The target was a Longitudinals lacking protein-like protein from the leaf beetle family, Chrysomelidae, and the sequence used may represent just one of its domains. Its binding site combined an exposed strand edge with neighbouring helices and loops.

Target sequence: MEDSELFGLRWDNYQSNLAASLYSLYKDMELCDVTISADGKSLRAHKNVLSVCSPYFKELFMANPGKDTTIILHGVDYNTLCSILEFIYQGEVTICQEEYEQFIRVAETLKLQGPTNNSSSLSSVNWIYNIGFTFIKM

Starting binder, a 67-residue minibinder: RLKLKDGTRIFVPVEDEEAGEFRALSYRYDPEKGVEQIPLDEEKFGPLDEEMYEAAEEALELFLANQ

Here is the predicted structure of the unmutated complex.
């Protein structure tokens, strides 16, 4: 048996930096492979990010692979779509009370699932639902 | 403005409130033929009633008008 040493290599803050980098790609519209439309206006996004956060999107993309794809949301305001995408990429979003009902309806339609976070520091923000996201009351 | 490419797949999600399930219609864009509805796995994404079809067509028409 040859004697060999093993070296452990690690990037600090890997997970948070990866998330921030994916958000930068979204904001710069780089490497996008899907268009999402609401209220006649459109955004570009990444199928893999959407699929990780939404089993509904994952099933749609798997049903018709390999093509440029457009998702058209019925009855959704563009501002709500923007808030949904911010929530997906950032894991949090601030929305006003007037947008709350539509935001929740769309999030439930998409079956959005937040990643399990290990935060033990609960903010002053009230948890409204047991689906893994934070909602700020006005 | 974003433009549709030849062969783009278009999905229009709709909610079936009675079943608690999410449906969808699927289309393909062809620059010469226009937008044509194509089959999608009905076990996963169907069926749709008349109101759901109308909602999907309304969303599609709005999108195309604003391309």
């Amino acid at each position: 048996m040859e004697d060999s040493e093993l070296f452990g290599l690690r990037w600090d803050n890997y997970q948070s930096n990866l998330a921030a980098s994916l958000y930068s790609l979204y904001k710069d519209m780089e490497l996008c492979d899907v268009t999402i439309s609401a209220d006649g206006k459109s955004l570009r996004a990444h199928k893999n990010v959407l699929s990780v956060c939404s089993p509904y999107f994952k099933e749609l993309f798997m049903a018709n692979p390999g093509k440029d794809t457009t998702i058209i949301l019925h009855g959704v305001d563009y501002n709500t779509l923007c808030s949904i995408l911010e929530f997906i990429y950032q894991g949090e979003v601030t929305i006003c009370q007037e947008e709350y009902e539509q935001f929740i309806r769309v999030a439930e339609t998409l079956k959005l699932q937040g990643p399990t976070n290990n935060s033990s520091s609960l903010s002053s923000v009230n948890w409204i639902y047991n689906i893994g996201f934070t909602f700020i009351k006005m | 403005r974003l433009k549709l490419k030849d062969g783009t797949r278009i999905f229009v999600p709709v909610e079936d409130e009675e079943a608690g399930e999410f449906r969808a219609l699927s289309y393909r864009y062809d620059p010469e033929k226009g937008v044509e509805q194509i089959p999608l796995d009905e076990e996963k994404f169907g069926p749709l009633d008349e109101e759901m079809y109308e909602a999907a067509e309304e969303a599609l028409e709005l999108f195309l008008a604003n391309q």

The binder's first strand paired with the target's strand through backbone hydrogen bonds to D68, T70 and I72. On one side, binder F11, P13, F22 and F45 met a helical surface that included target Y56, L60 and T109. On the other, the binder's helix lay against target S37, D39, G40, I72 and H74.

All structures and outcomes described here were computed, and remain plausible predictions that no measurement has verified. Each candidate was made from the working design, the best found up to that point, and its edits were carried forward only if it ranked higher. Edits always refer to binder residues.

The first candidate combined K5P, F22G, K44E and L62E and, compared with the starting design, was predicted to reduce affinity sharply. The model could not place it reliably on the target. Glycine removed the ring that had rested on target Y56 and T109, and proline constrained a loop. E44 reversed the charge of a salt bridge to target E59, while E62 put an acid where leucine had touched target D39 and G40. Lost packing and charge repulsion were both plausible causes, but they could not be separated.

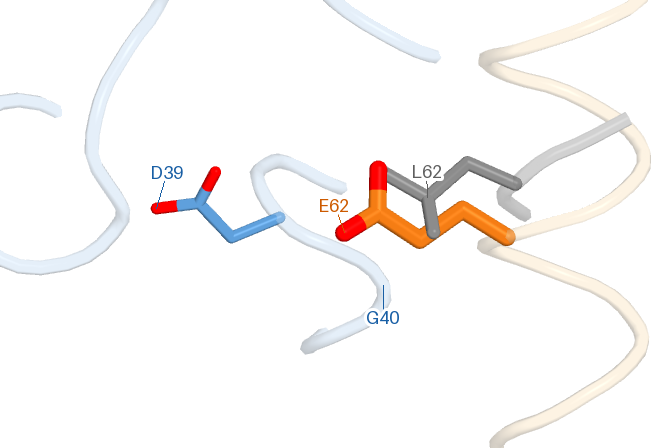
L62E beside target D39 and G40, with the old side chain in gray, the new one in orange and target residues in blue. These views use one predicted model apiece and draw its polar contacts as dashes; the text goes by what most predictions agree on, which may be fewer bonds.

Benchmarked against the working design, the F11L variant ranked lower for predicted binding. In the middle of the first strand, leucine kept phenylalanine's contacts with target L60, N64 and T69, preserved the backbone pairing and also reached I71. The losses lay elsewhere: binder F22 left target T109, R23 lost its backbone hydrogen bond to Y56, and K44 lost its salt bridge. The smaller side chain may have changed how this particular binder settled on the site.

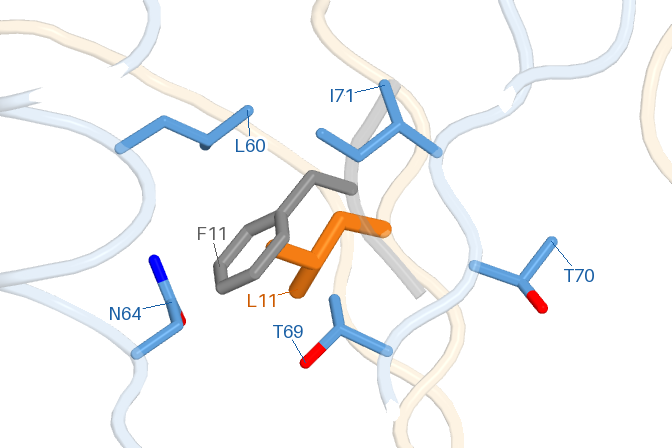
F11L with target L60, N64, T69, T70 and I71.

With P13L, binding was predicted to be far better. Leucine filled the same hydrophobic patch as proline, against target Y56, I71 and L73, but the residue now also formed backbone hydrogen bonds with I72 and H74. Proline has no amide hydrogen to donate and fits poorly within a paired strand, so replacing it probably allowed the pairing to extend. Further along, binder E15 reached target R105, and F22 took over from R23 in hydrogen bonding to Y56. This candidate became the working design.

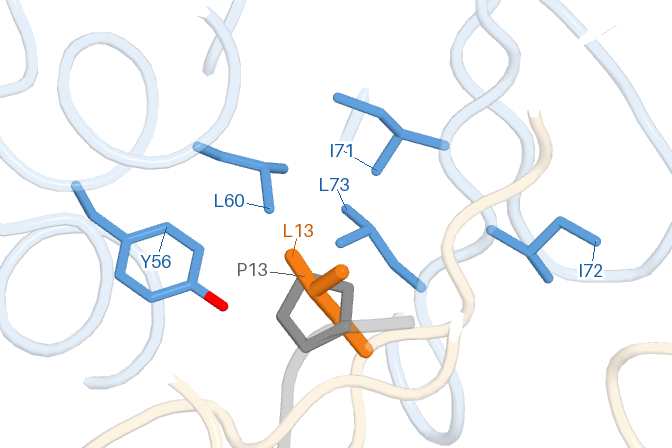
P13L with target Y56, L60, I71, I72 and L73.

Taken together, L2I, L4H, R9M and L62K were expected to give binding about as tight as the working design's. Binder position 2 gave up target T35 and R44, position 62 gave up D39 and G40, and H4 found no lasting partner. M9 lost arginine's hydrogen bond to target N64 but kept the packing and backbone pairing, while binder S26 bonded to N64 instead. The lost contacts seemed dispensable or compensated, and the working design was unchanged.

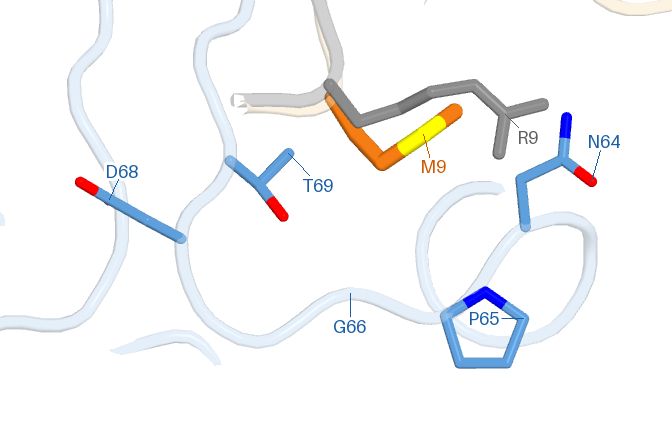
R9M near target N64, P65, D68 and T69.

R23W, compared with the working design, was predicted to preserve affinity. This arginine in the second strand only grazed target Y56, and tryptophan made no persistent contact. A large aromatic ring evidently offered little where it had no target surface to cover.

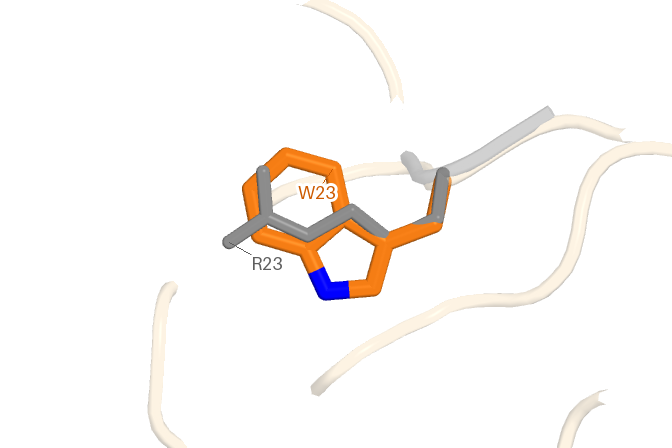
R23W, with no target residue close enough to be drawn.

Benchmarked against the working design, which now contained L13, the F11L variant ranked about equally for predicted binding. Leucine again added target I71 to the existing contacts, and binder L13 reached target L60. The earlier losses at T109 and E59 did not recur. The longer strand pairing may have made the binder more tolerant of the smaller side chain, but with no gain the edit was not retained.

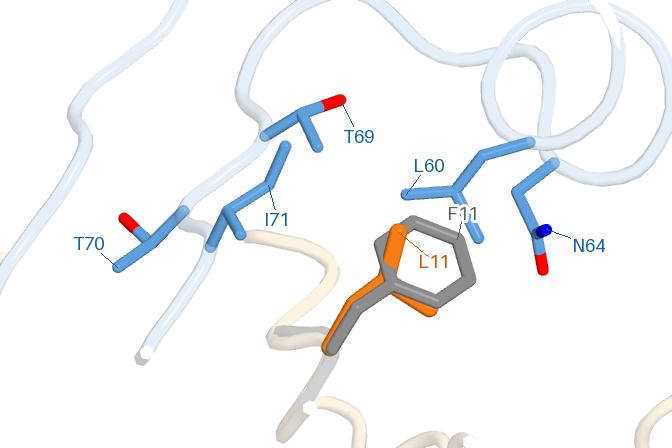
F11L in the L13 background, with target L60, N64, T69, T70 and I71.

If T8R was made, predicted binding was poorer. Threonine, early in the first strand, had leaned on target T69, whereas arginine packed against D68 and formed a salt bridge with it. Binder L2 and I10 lost contact with target R44 and T70, respectively, but such losses had been tolerated before and did not fully explain the result. An exposed salt bridge often repays little of the cost of shedding water, and threonine, branched close to the backbone, may have suited the strand better.

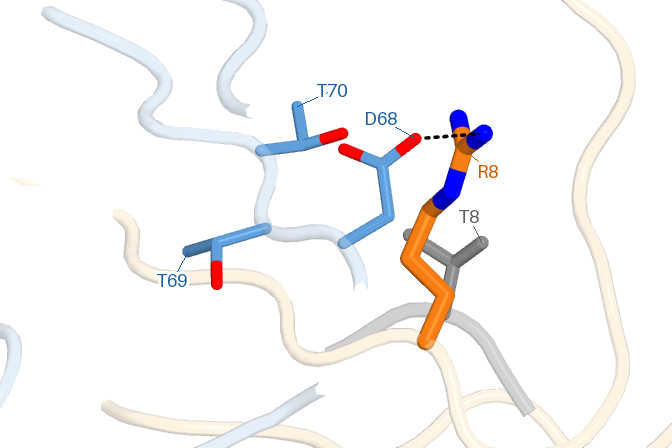
T8R beside target D68, T69 and T70.

Taken alone, L40Q was expected to leave the binder holding the target about as tightly as before. Leucine in this loop merely brushed target N64, and glutamine brushed L60 and N64. Its amide could in principle hydrogen bond to the asparagine, but no such bond appeared, and the edit was set aside.

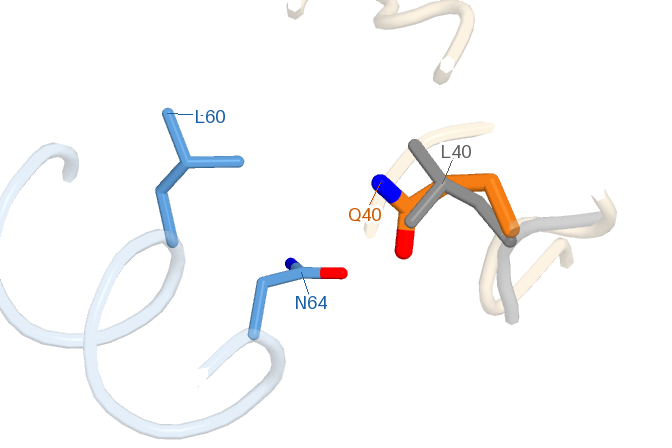
L40Q near target L60 and N64.

F11M, compared with the working design, was predicted to leave affinity essentially unchanged. Methionine kept target L60 and N64, traded T69 for I71, and maintained the backbone bonds to T70 and I72. With L13 in place, this position appeared to have no particular need for an aromatic ring.

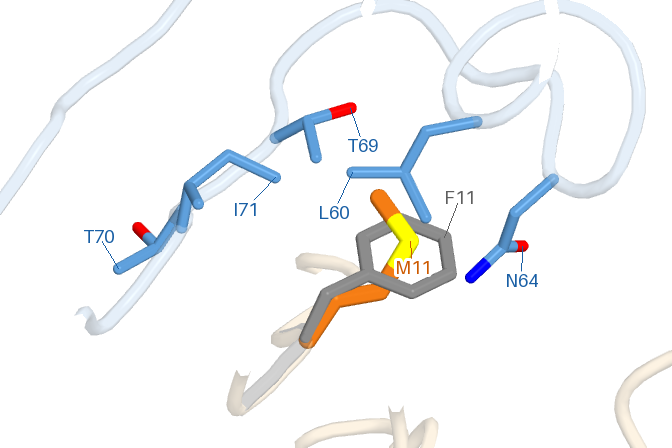
F11M with target L60, N64, T69, T70 and I71.

Benchmarked against the working design, the L2M variant ranked about level for predicted binding. Leucine near the binder's amino terminus had rested on target T35 and R44, whereas methionine only skimmed R44. Together with the earlier candidate containing L2I, this suggested that the contact contributed little.

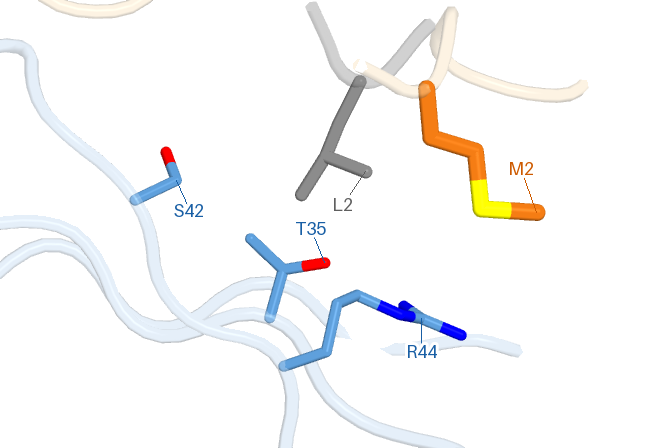
L2M near target T35, S42 and R44.

When F11L, F22Y, Q37E and L40Q were made together, predicted binding was better. L11 added target I71, as before, and binder L13 reached target L60. Y22 kept phenylalanine's packing on target Y56, T109 and L110 and its backbone hydrogen bond to Y56. Q40 now hydrogen bonded to target N64, while position 37, in the third strand, stayed clear of the target.

Neither F11L nor L40Q had helped alone. One possibility was that the smaller residue at position 11 let glutamine approach N64, although F22Y or Q37E could also have contributed. All four edits entered the working design.

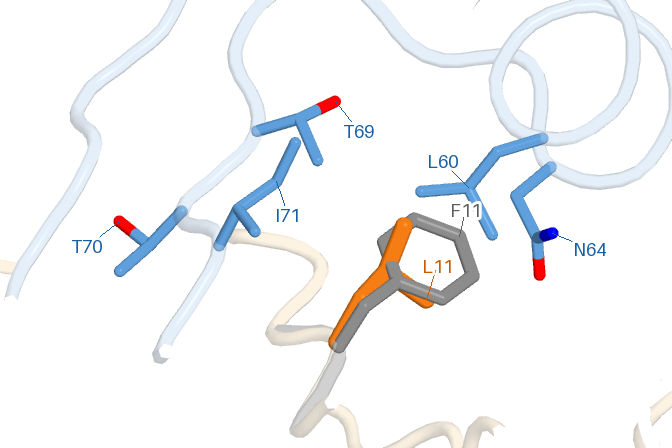
F11L, one of the combined edits, with target L60, N64, T69, T70 and I71.

Taken as a set, R9H, S26I, L62M and N66D were expected to make binding far weaker. H9 kept its backbone bond to target T70 but lost arginine's contacts with N64. I26 pressed against N64, and binder Q40 lost its hydrogen bond there, while binder Y22 lost its bond to target Y56. In the helix, M62 left target D39 and G40, and D66 only grazed G40.

Changes at positions 9 and 62 had been tolerated earlier, with other residues. Crowding the polar N64 with isoleucine, or bringing an acid near target D39, might explain the difference, but neither was tested alone.

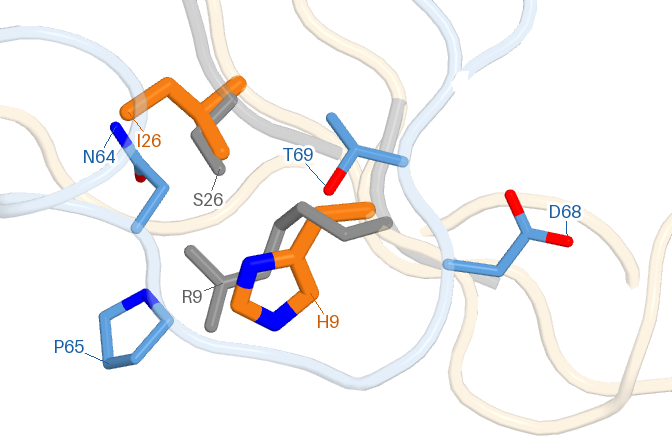
R9H and S26I near target N64, P65, D68 and T69.

F45H, compared with the working design, was predicted to reduce affinity. From its loop, phenylalanine had covered target Y56, E59, L60 and A63, a largely nonpolar helical face. The smaller, more polar histidine held none of these contacts. Binder V14 also left target H74, and Q40 lost its bond to N64, suggesting that the ring helped to seat the binder as a whole.

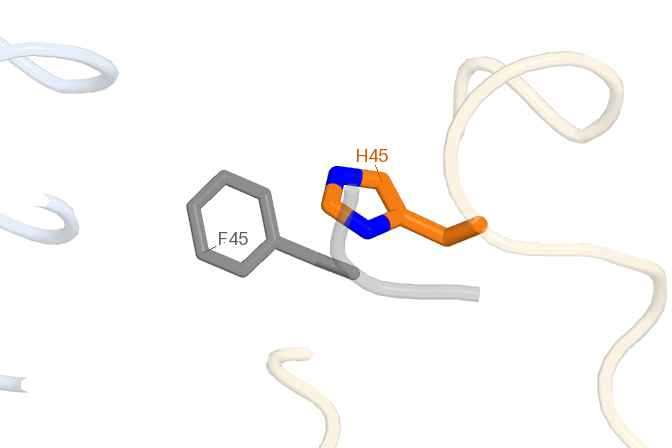
F45H, with the old binder laid onto the new pose and no target residue close enough to be drawn.

Benchmarked against the working design, the F45L variant ranked lower for predicted binding. Leucine also failed to stay on the target helix, and the contacts of binder V14 with target H74 and of Y22's backbone with Y56 were lost. Since leucine is hydrophobic, polarity alone could not account for both results at this position. The reach and broad face of phenylalanine probably mattered.

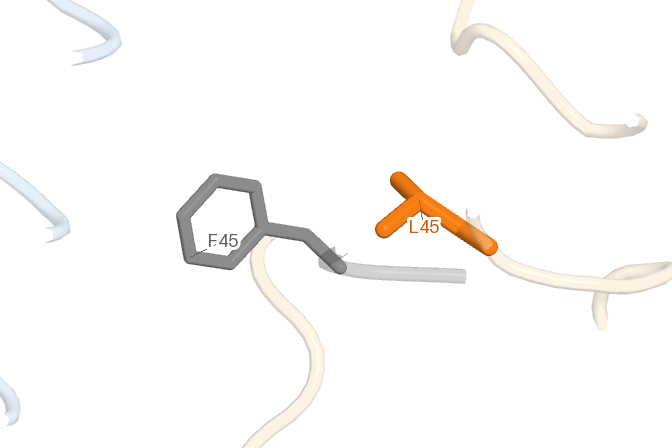
F45L, with the old binder laid onto the new pose and no target residue close enough to be drawn.

If R9E, E21D, L60E and F63H were made, predicted binding was far poorer, and no dependable arrangement of the complex emerged. E9 replaced a hydrogen-bond donor to target N64 with an acid near D68. In the binder's helix, H63 replaced a ring that had covered target S37, T70 and I72, and E60 introduced a charge near the hydrophobic I72. Position 21 had only brushed target T109. Repulsion and lost hydrophobic packing were reasonable suspects, though no single edit could be blamed.

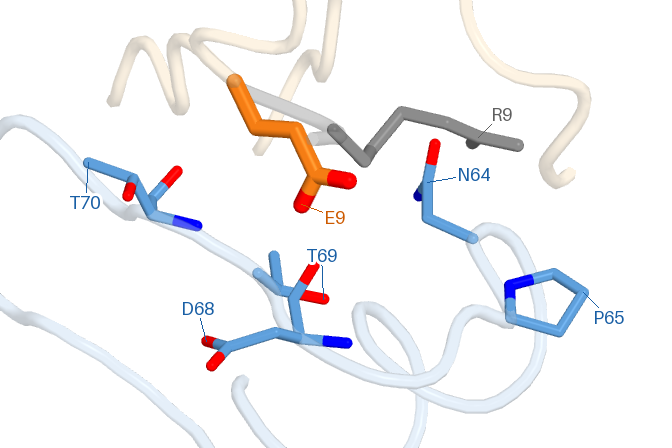
R9E near target N64, P65, D68, T69 and T70, with the variant laid onto the earlier design's pose.

Taken alone, K44R was expected to give binding as tight as the working design's. Arginine kept this loop's salt bridge to target E59, and nothing else changed at the interface. Either positive side chain appeared adequate, and lysine was retained.

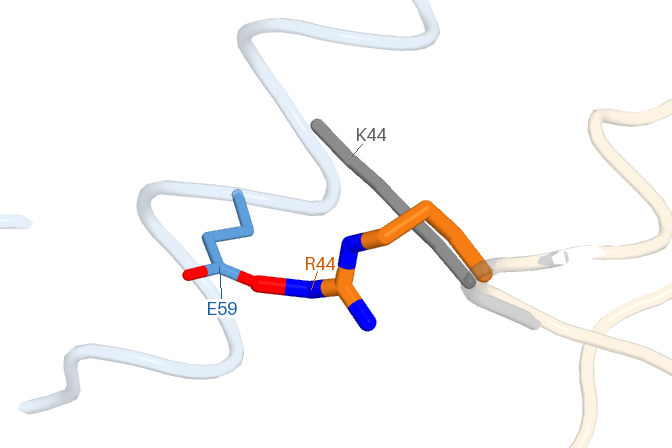
K44R beside target E59.

The combination of I10L, E17K, A55R and F63W, compared with the working design, was predicted to lower affinity. L10 shifted from target I72 to T70, and the bulkier W63 kept T70 and I72 but lost S37. R55 still lay on target H74, and K17, like the glutamate before it, only skirted R105, though now with a like charge. Binder E58 gained a hydrogen bond to H74, but V14 lost that residue and Q40 lost its bond to N64. The larger helix residues may have disturbed a close fit, although the edits were not separated.

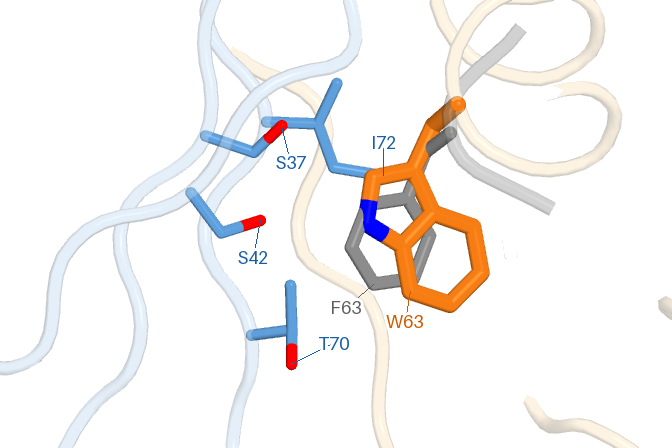
F63W with target S37, S42, T70 and I72.

Benchmarked against the working design, a variant with L4I, L11N, S26A and E54A ranked about equally for predicted binding. N11 gave up target T69 and I71 but kept L60 and the backbone pairing. It also hydrogen bonded to target N64, while binder R9 lost its own bond there. Positions 4, 26 and 54 had little or no target contact before or after. Lying between a leucine and an asparagine of the target, position 11 seemed able to exchange some packing for a polar contact.

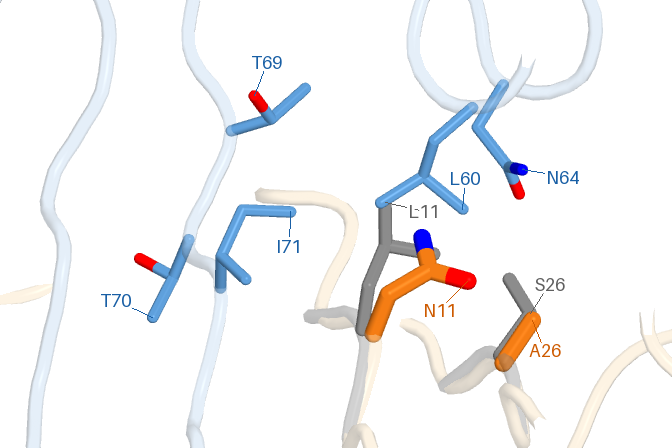
L11N and S26A with target L60, N64, T69, T70 and I71.

When L11F, Y22F, V35A and Q40L were made, predicted binding was poorer. F11 lost target I71, L40 could not hydrogen bond to N64, and binder N66 left target G40. F22 made the same contacts as tyrosine, and position 35 stayed away from the target. This reversed three of the four edits adopted together while keeping E37, which supported their collective value, although V35A might have had its own effect on the binder's fold.

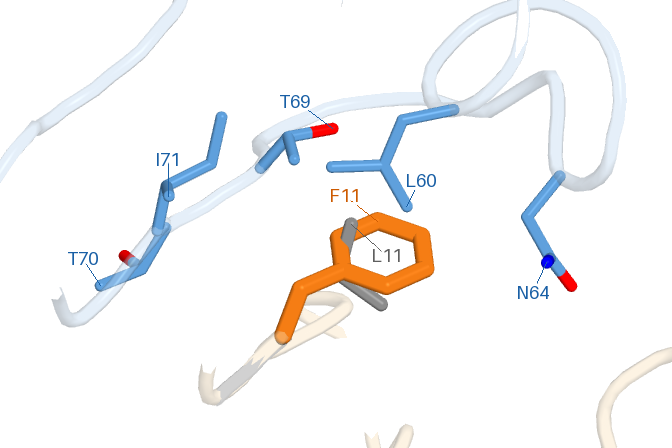
L11F with target L60, N64, T69, T70 and I71.

The best design overall therefore carried F11L, P13L, F22Y, Q37E and L40Q. It ranked far above the starting design for predicted binding, and its interface was modelled with confidence.

Final binder: RLKLKDGTRILVLVEDEEAGEYRALSYRYDPEKGVEEIPQDEEKFGPLDEEMYEAAEEALELFLANQ

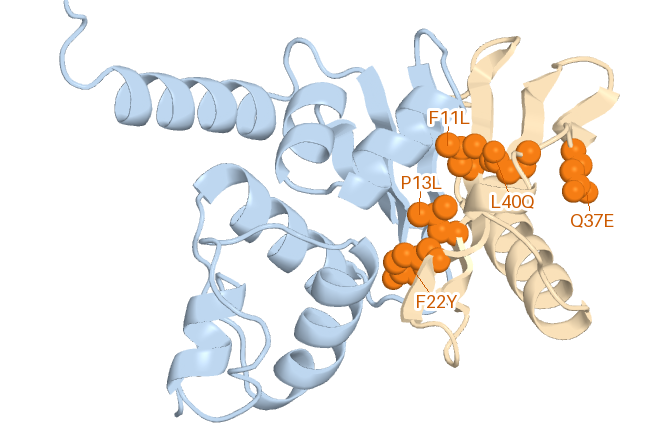
The final complex, with the target in pale blue, the binder in pale orange and side chains that differ from the start as orange spheres.

Above all, the predictions favored an unbroken binder strand, spanning positions 9 to 13, paired with target T70, I72 and H74. Position 13 was best served by a hydrophobic residue with a free backbone amide, here leucine against target Y56, L60, I71 and L73. Position 45 called for phenylalanine on the target helix, as neither histidine nor leucine replaced it. Aromatic residues at positions 22 and 63 covered target Y56 and T109 on one flank and T70 and I72 on the other, although they were changed only alongside other edits.

Once L13 was present, position 11 accepted several side chains, and leucine did best in combination with Y22, E37 and Q40. Around the hydrophobic centre, the predictions favored hydrogen-bonding partners for target N64, such as R9 and Q40, and were equally content with lysine or arginine at position 44 opposite target E59. They argued against proline at position 13 and arginine at position 8. More tentatively, since the evidence came from combined edits, they disfavored acids facing target D39, E59 or D68, a bulky hydrophobic residue against N64, and larger side chains where the binder's helix met the target.